The binder covered an extended surface on a fimbrial-type adhesion domain-containing protein from the Burkholderia cepacia complex, made up of strand edges near both ends of the target chain and the hydrophobic side chains beside them. Every structure and change in binding described here was computed, not measured.

Target sequence: MTPFNLSTHFHIATNPKTRISITGTQLTTTLQQNFYYTSCYNPALPPTVDLGRVAIGDLKKGNVTQQDFSLDIRCDGMNPTTKPAVKIYFAGNSPRDGMLLTGGQGQAGKAQGVGVALTDSSGVALPFAKERALRTTWTSSGADSELYRFRGKASYAASGGEIKAGRADATLTYILEYN

Starting design, a 94-residue minibinder: SLKLEEKAKKGGGTVILELKVEDGILKIKLTKFVVIDADGKEIEADPIEVEYDLDDLKELAKKNNGNTVYKDHPIKLGNRTFVWTIEIEFIPSS

This is the structural model for those sequences.
Amino acid sequence: MTPFNLSTHFHIATNPKTRISITGTQLTTTLQQNFYYTSCYNPALPPTVDLGRVAIGDLKKGNVTQQDFSLDIRCDGMNPTTKPAVKIYFAGNSPRDGMLLTGGQGQAGKAQGVGVALTDSSGVALPFAKERALRTTWTSSGADSELYRFRGKASYAASGGEIKAGRADATLTYILEYN
Amino acid sequence: SLKLEEKAKKGGGTVILELKVEDGILKIKLTKFVVIDADGKEIEADPIEVEYDLDDLKELAKKNNGNTVYKDHPIKLGNRTFVWTIEIEFIPSS
Repeated sequence: MTPFNLSTHFHIATNPKTRISITGTQLTTTLQQNFYYTSCYNPALPPTVDLGRVAIGDLKKGNVTQQDFSLDIRCDGMNPTTKPAVKIYFAGNSPRDGMLLTGGQGQAGKAQGVGVALTDSSGVALPFAKERALRTTWTSSGADSELYRFRGKASYAASGGEIKAGRADATLTYILEYN
Repeated sequence: SLKLEEKAKKGGGTVILELKVEDGILKIKLTKFVVIDADGKEIEADPIEVEYDLDDLKELAKKNNGNTVYKDHPIKLGNRTFVWTIEIEFIPSS
């Protein structure tokens, strides 16, 4: 039997090519392969933003420091000449766009009446619904990828009700919308 | 502090192939082709089995002035069509 190489791949976005060489008259084998097609994600660890320490009096007056954050987003499996729109929206314990409540309110040692005010770099309240997703900014192209960036701003804010001192930690989930 | 967390969902899936060469026949079965959609749901294609007589493929490669044959199989999965390409390259004997 003539020896041969067998290669297989799937023509979608990014697809690893698997190759096996076969010689002889008998072979049984099983191949398992994971593949990706167009996929957008932050290749770095998602940031933790230190919002500092704020006295209750300053919080009530809105005398707070606003901190910048950014998300770098990579979309793999793109045609190098194609720049699809990549949008972003958010999820979490939020009463409205641009406000995220801190966790564990009512528990000992946790702040109460405190949230995190969230905007993009232009002051637009961050959306907590898919239909209001914001555009990310394209930054550059790679050989088989496109790169995007989202810039936001965060600060502590009074969220209503009685303010009690304590730890004020919040988790903001972001969701990328593409295709 | 504010911790950001990605609701990460990379598009992709899993493929499992069973390959058998027996008495000059190459049998290839796509036993699993699963794609995870944007909502995290698995969509699975029906299994596909193909067989090739290796002598026939070798003759086909020669007719194309080469040592390589390509076989394309469309796979419909939901509203997407994927193309599965099988490349067979014959190695000349020493």

The binder's strand 1 paired with target residues A168 to Y174, strand 2 with target L27 to Y37, and strand 7 with target N5 to H11. Each variant was made from the best design so far, and its edits were kept only if it ranked higher.

G13→Y + E89→Q left the ranking about the same. In strand 2, the tyrosine reached target I20, I22, Q33 and F35, but backbone pairing with target L31, Q33 and F35 was lost. In strand 7, glutamine gave up the salt bridge to target R19. Gains and losses may have cancelled.

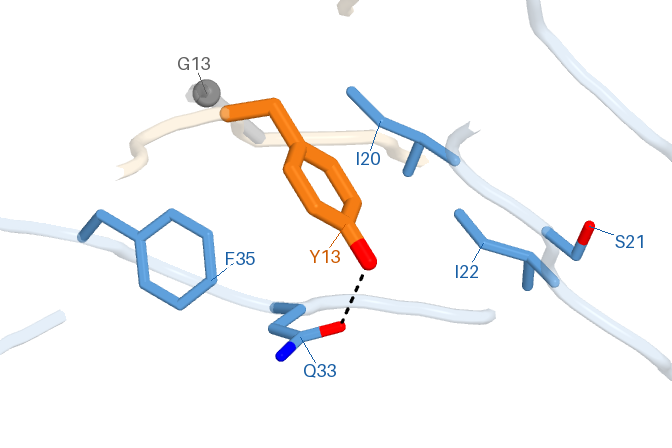
G13→Y, with the old residue in gray, the new in orange, and target I20, I22, Q33 and F35 in blue. Here and below, any dashes link polar atoms that lie close in one sampled model; only those that persist from model to model count as bonds in the text.

V15→I + V83→I ranked higher and was kept. In strand 2, I15 still met target F10 and added target I22 and F35, while in strand 7, I83 extended from target H11 to A13. Isoleucine is β-branched like valine, so it probably filled more space while still suiting a strand.

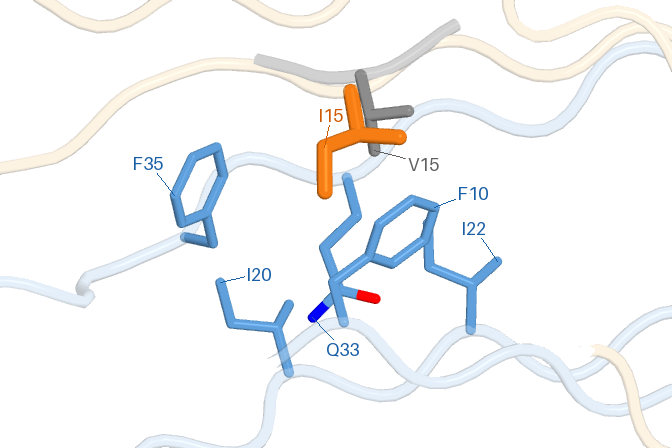
V15→I among target F10, I22, Q33 and F35.

G11→N + L17→E + L19→V, all in strand 2, was favored by the calculation and carried forward. Where glycine had only grazed target Y36, N11 made backbone hydrogen bonds to target T38 and N179 and lay against target Y178. E17 traded contact with target I22 for a hydrogen bond to target T8, and V19 retained packing with target L6 and L31. The new polar contacts may have outweighed the lost packing.

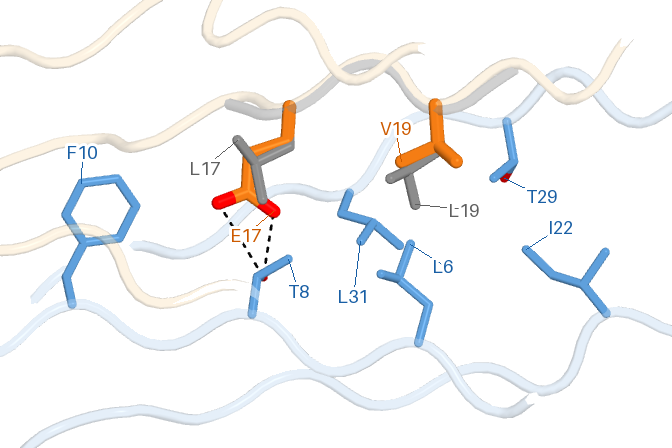
L17→E + L19→V beside target L6, T8, T29 and L31.

I36→L + I91→V underperformed in silico. Position 36, in strand 3, had no lasting target contact with either residue. In the binder's tail, valine still touched target P3 but fell short of target F4 and N5, a plausible cost of the shorter side chain.

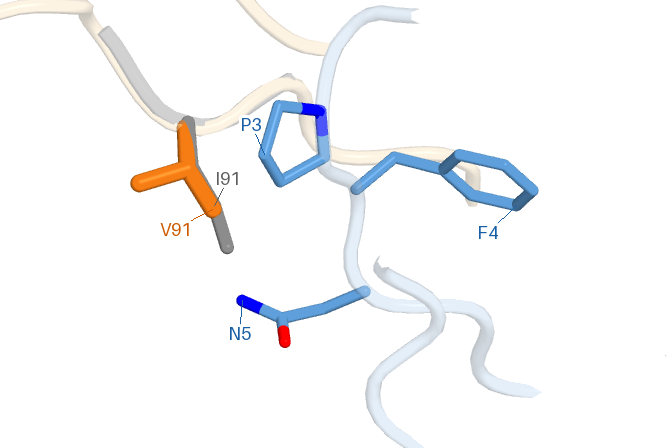
I91→V beside target P3, F4 and N5.

E6→Q + N11→D outperformed the best design so far in silico and replaced it. In strand 1, Q6 stayed against target Y41 and Y174 but exchanged hydrogen bonds to target N42 and Y174 for one to the backbone of target C40. D11 lost asparagine's backbone bonds, instead resting on target Y37 and hydrogen-bonding to target Y178. Either rearrangement could have supplied the gain.

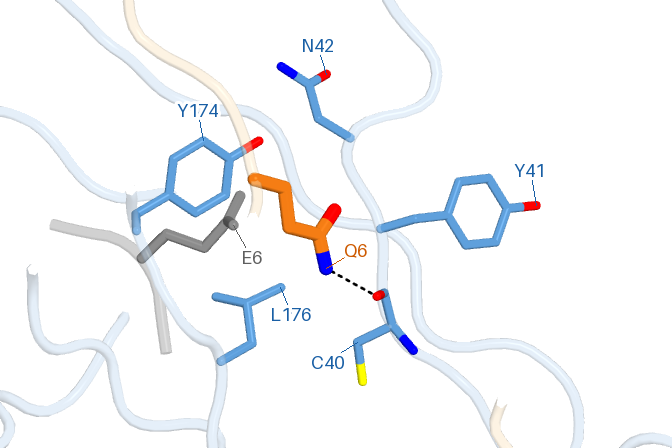
E6→Q near target C40, Y41, N42 and Y174.

E5→R + I15→L + I83→S ranked lower. These positions, in strands 1, 2 and 7, kept their partners, including target T171, F10 and H11 respectively, so the contacts offered no explanation. The charge reversal or the loss of β-branching might have mattered.

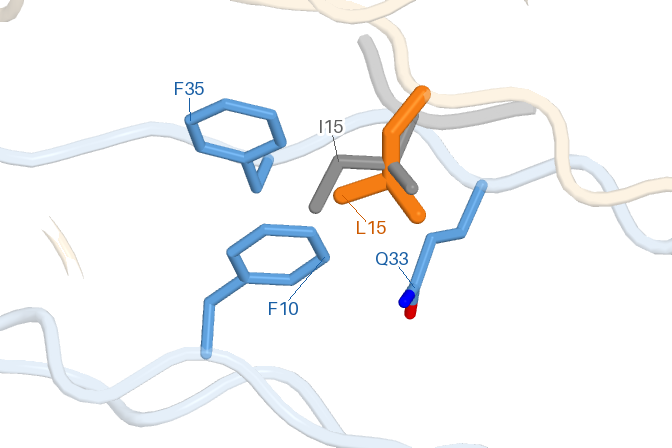
I15→L against target F10, Q33 and F35.

Q6→E + E17→L, which restored two starting residues, was disfavored by the calculation. E6 switched its hydrogen bonding from target C40 back to target N42 and Y174. L17 added packing with target L31 but could not bond to the hydroxyl of target T8, suggesting that a polar partner suited that threonine.

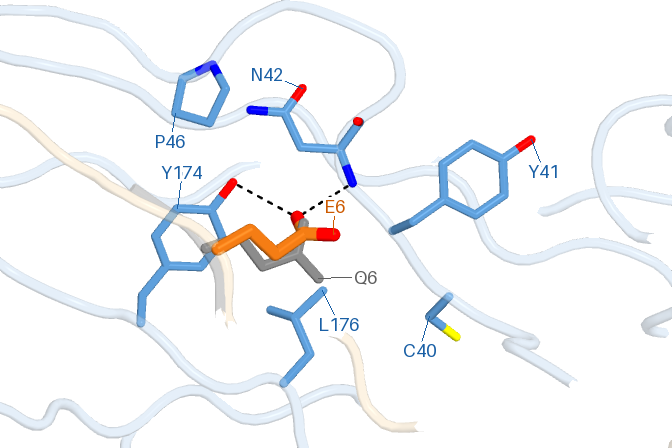
Q6→E near target C40, Y41, N42 and Y174.

With E18→R + F33→Y, the design ranked lower. Position 18, previously at the margin of the strand 2 interface, gained contact with target T30. In strand 3, Y33 kept target F10 but lost target I12 and F35, perhaps because its hydroxyl fitted poorly among nonpolar groups.

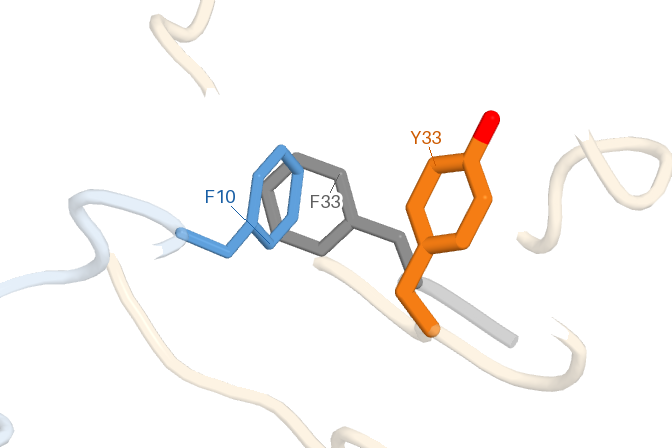
F33→Y beside target F10.

Q6→Y + I86→T ranked far lower. Y6 preserved glutamine's contacts and added target L176, while position 86, in strand 7, only brushed target L6, S7 and T8 before and after. These contacts did not account for so large a drop. Crowding by the ring or a less hydrophobic binder core could have contributed.

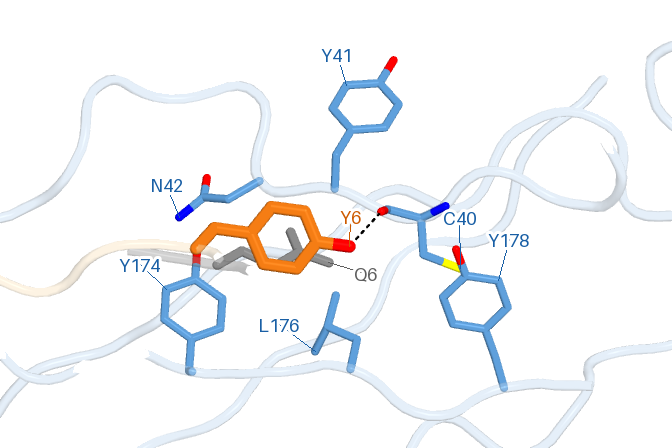
Q6→Y among target C40, Y41, Y174 and L176.

G13→Y + R80→I underperformed in silico. Y13 touched target I20, and position 80 in strand 7 went from skimming target Y37 to resting on target I12. The binder shifted, however, and strand 2 lost hydrogen bonds to target Q33, N34 and F35. As before, tyrosine at position 13 appeared to disturb strand pairing.

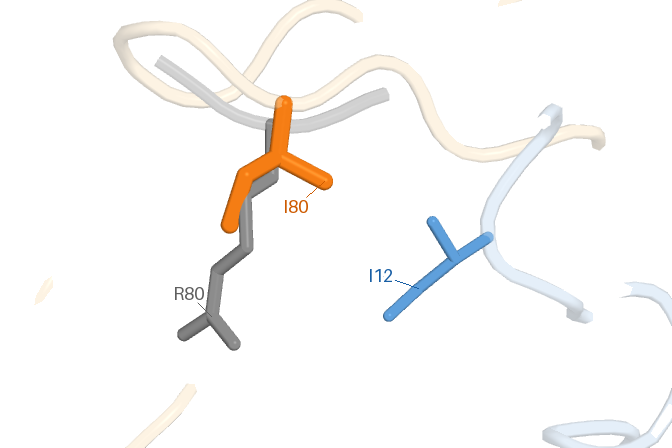
R80→I beside target I12.

G13→M + T14→Q + V19→A was disfavored by the calculation. M13 replaced the backbone bond to target F35 with packing, and Q14 left target Q32 and N34 for target M78. A19 no longer reached target L6 and L31. Together these changes probably loosened strand 2.

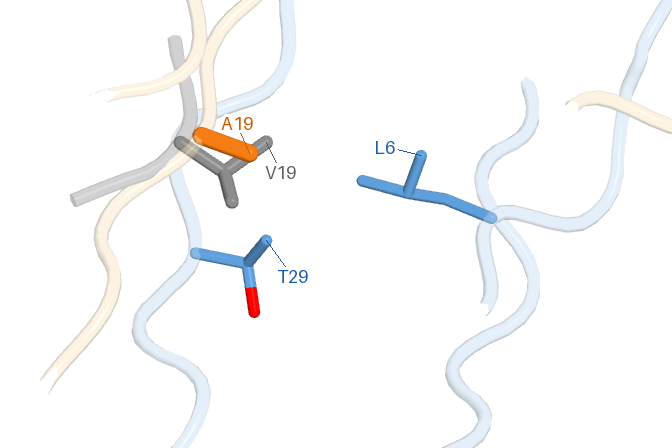
V19→A near target L6 and T29.

G13→Y + F33→G underperformed by a wide margin in silico. Y13 leaned on target F35 without pairing with its backbone, and G33 lost the ring that had met target F10, I12 and F35. Since other Y13 variants had fared less badly, the gap left in this hydrophobic cluster was a likely contributor.

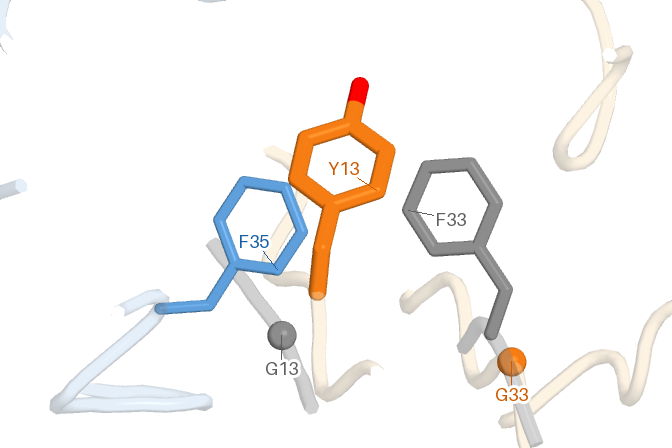
G13→Y + F33→G around target F35.

I16→Q + E89→T ranked lower. In strand 2, position 16 moved from target Q32 to T30. T89 kept its backbone pairing but lost the side-chain hydrogen bond to target N5 and the salt bridge to target R19, which presumably called for glutamate's reach and charge.

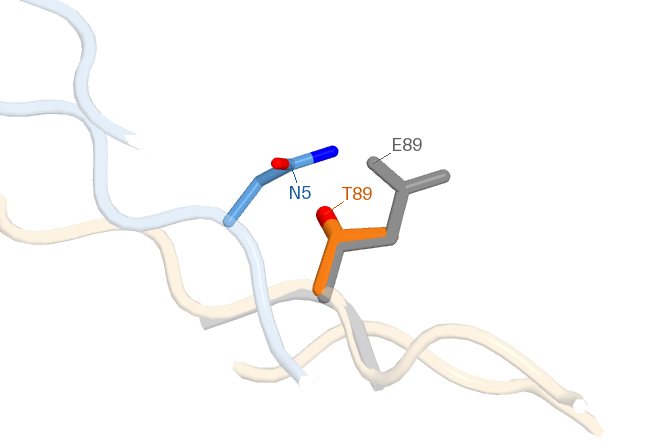
E89→T beside target N5.

Q6→E + G12→R ranked higher, and both edits were kept. E6 again exchanged target C40 for target N42 and Y174, while R12 in strand 2, like the glycine before it, hardly met the target. Nearby, binder K9 gained contacts with target T38 and Y178. Because Q6→E had also appeared in a losing variant, arginine may have helped by restricting the backbone, though its own contacts did not explain the gain.

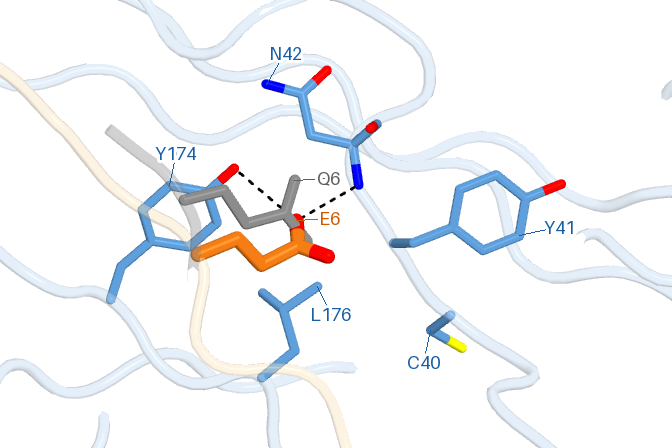
Q6→E among target C40, Y41, N42, Y174 and L176.

L30→M + T81→F was disfavored by the calculation. In strand 3, M30 lost leucine's contact with target F10, as did binder I75. In strand 7, F81 paired with target G77 instead of M78, and its neighbors lost hold of target D76. Either disturbance could have been responsible.

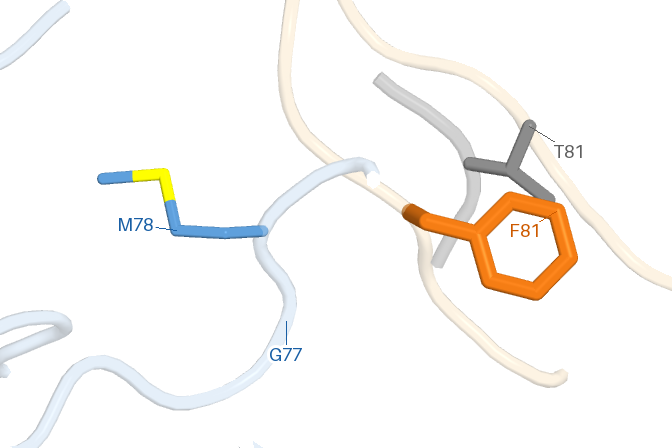
T81→F beside target G77 and M78.

The variant E5→Y + E6→F + N79→L ranked lower. Y5 added target P46, F6 added target T38 and L176, and loop residue 79, formerly peripheral, engaged target N79 and P84. This extra contact apparently did not repay the hydrogen bonds lost from binder E6 to target N42 and Y174, and from binder R80 to target D76.

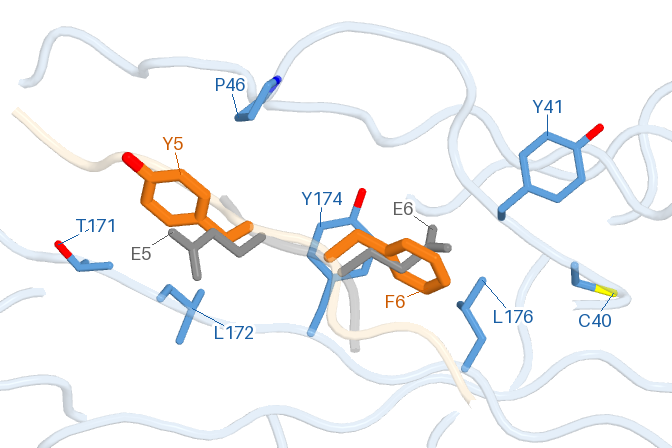
E5→Y + E6→F near target Y41, P46, T171, Y174 and L176.

E5→Q + I16→Q + R80→Y was strongly disfavored by the calculation. Q5 gained a hydrogen bond to target T173, and Q16 again moved from target Q32 to T30. Y80 lay against target M78, Y178 and N179 but gave up arginine's bonds to target S39 and D76. Binder T81 and F82 also lost contacts, suggesting that the start of strand 7 had been unsettled.

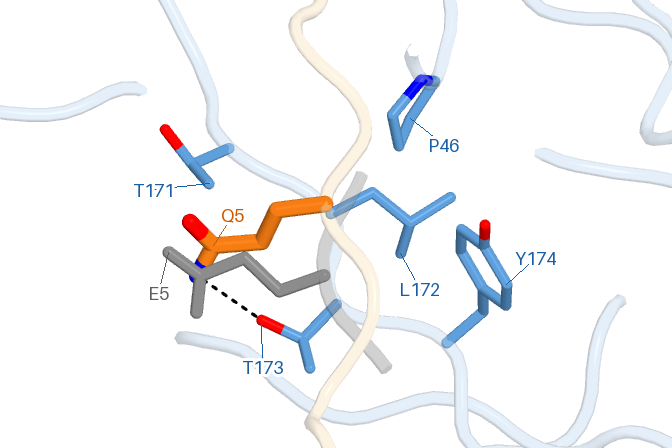
E5→Q beside target T171, T173 and Y174.

R80→K + F90→V ranked far lower. Lysine reproduced arginine's hydrogen bonds to target S39 and D76, whereas V90, at the end of strand 7, scarcely reached target T2 and F4, where the phenyl ring had rested. Lost aromatic packing was the likelier cause, although neither edit was tested alone.

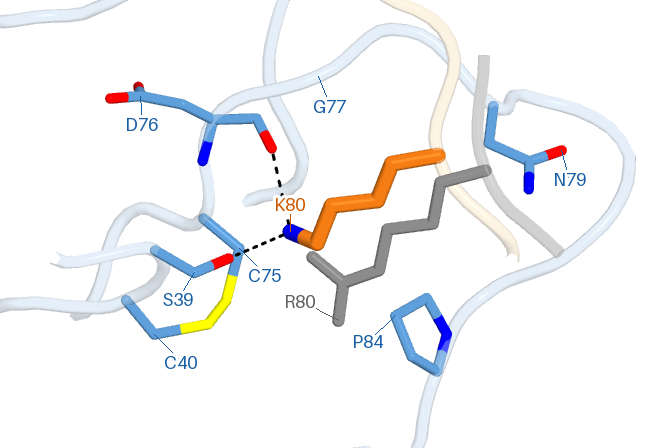
R80→K near target S39 and D76.

The best design overall carried G11→D + G12→R + V15→I + L17→E + L19→V + V83→I, with position 6 back at glutamate. It ranked far higher than the start, and its interface was predicted with confidence.

Final sequence: SLKLEEKAKKDRGTIIEEVKVEDGILKIKLTKFVVIDADGKEIEADPIEVEYDLDDLKELAKKNNGNTVYKDHPIKLGNRTFIWTIEIEFIPSS

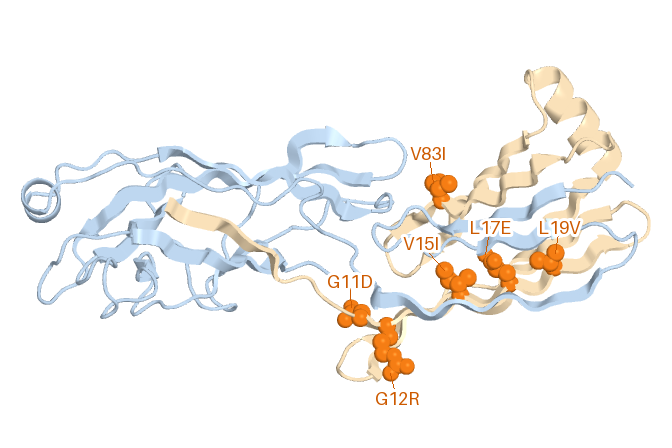
The final complex, with the target in pale blue, the binder in pale orange and side chains that differ from the start as orange spheres.

Against this target, the predictions favored backbone pairing through binder strands 1, 2 and 7, supported by hydrophobic side chains. Binder L4 sat among target F69, L71 and L172; binder I15, L30 and F33 gathered around target F10; and binder F90 and I91 covered target F4. The β-branched V19 and I83 suited target L6 and H11. The preferred polar partners were binder E17 for target T8, R80 for target S39 and D76, E89 for target R19, and glutamate or glutamine at position 6, along with D11 and R12 at the start of strand 2.

The calculation generally disfavored bulk in place of binder G13, aromatic rings at position 6, alanine at 19, smaller side chains at 33, 90 or 91, and loss of charge at 80 or 89. Because edits always came in groups, these preferences remained inferences, but added packing seldom improved predicted binding when it cost established hydrogen bonds.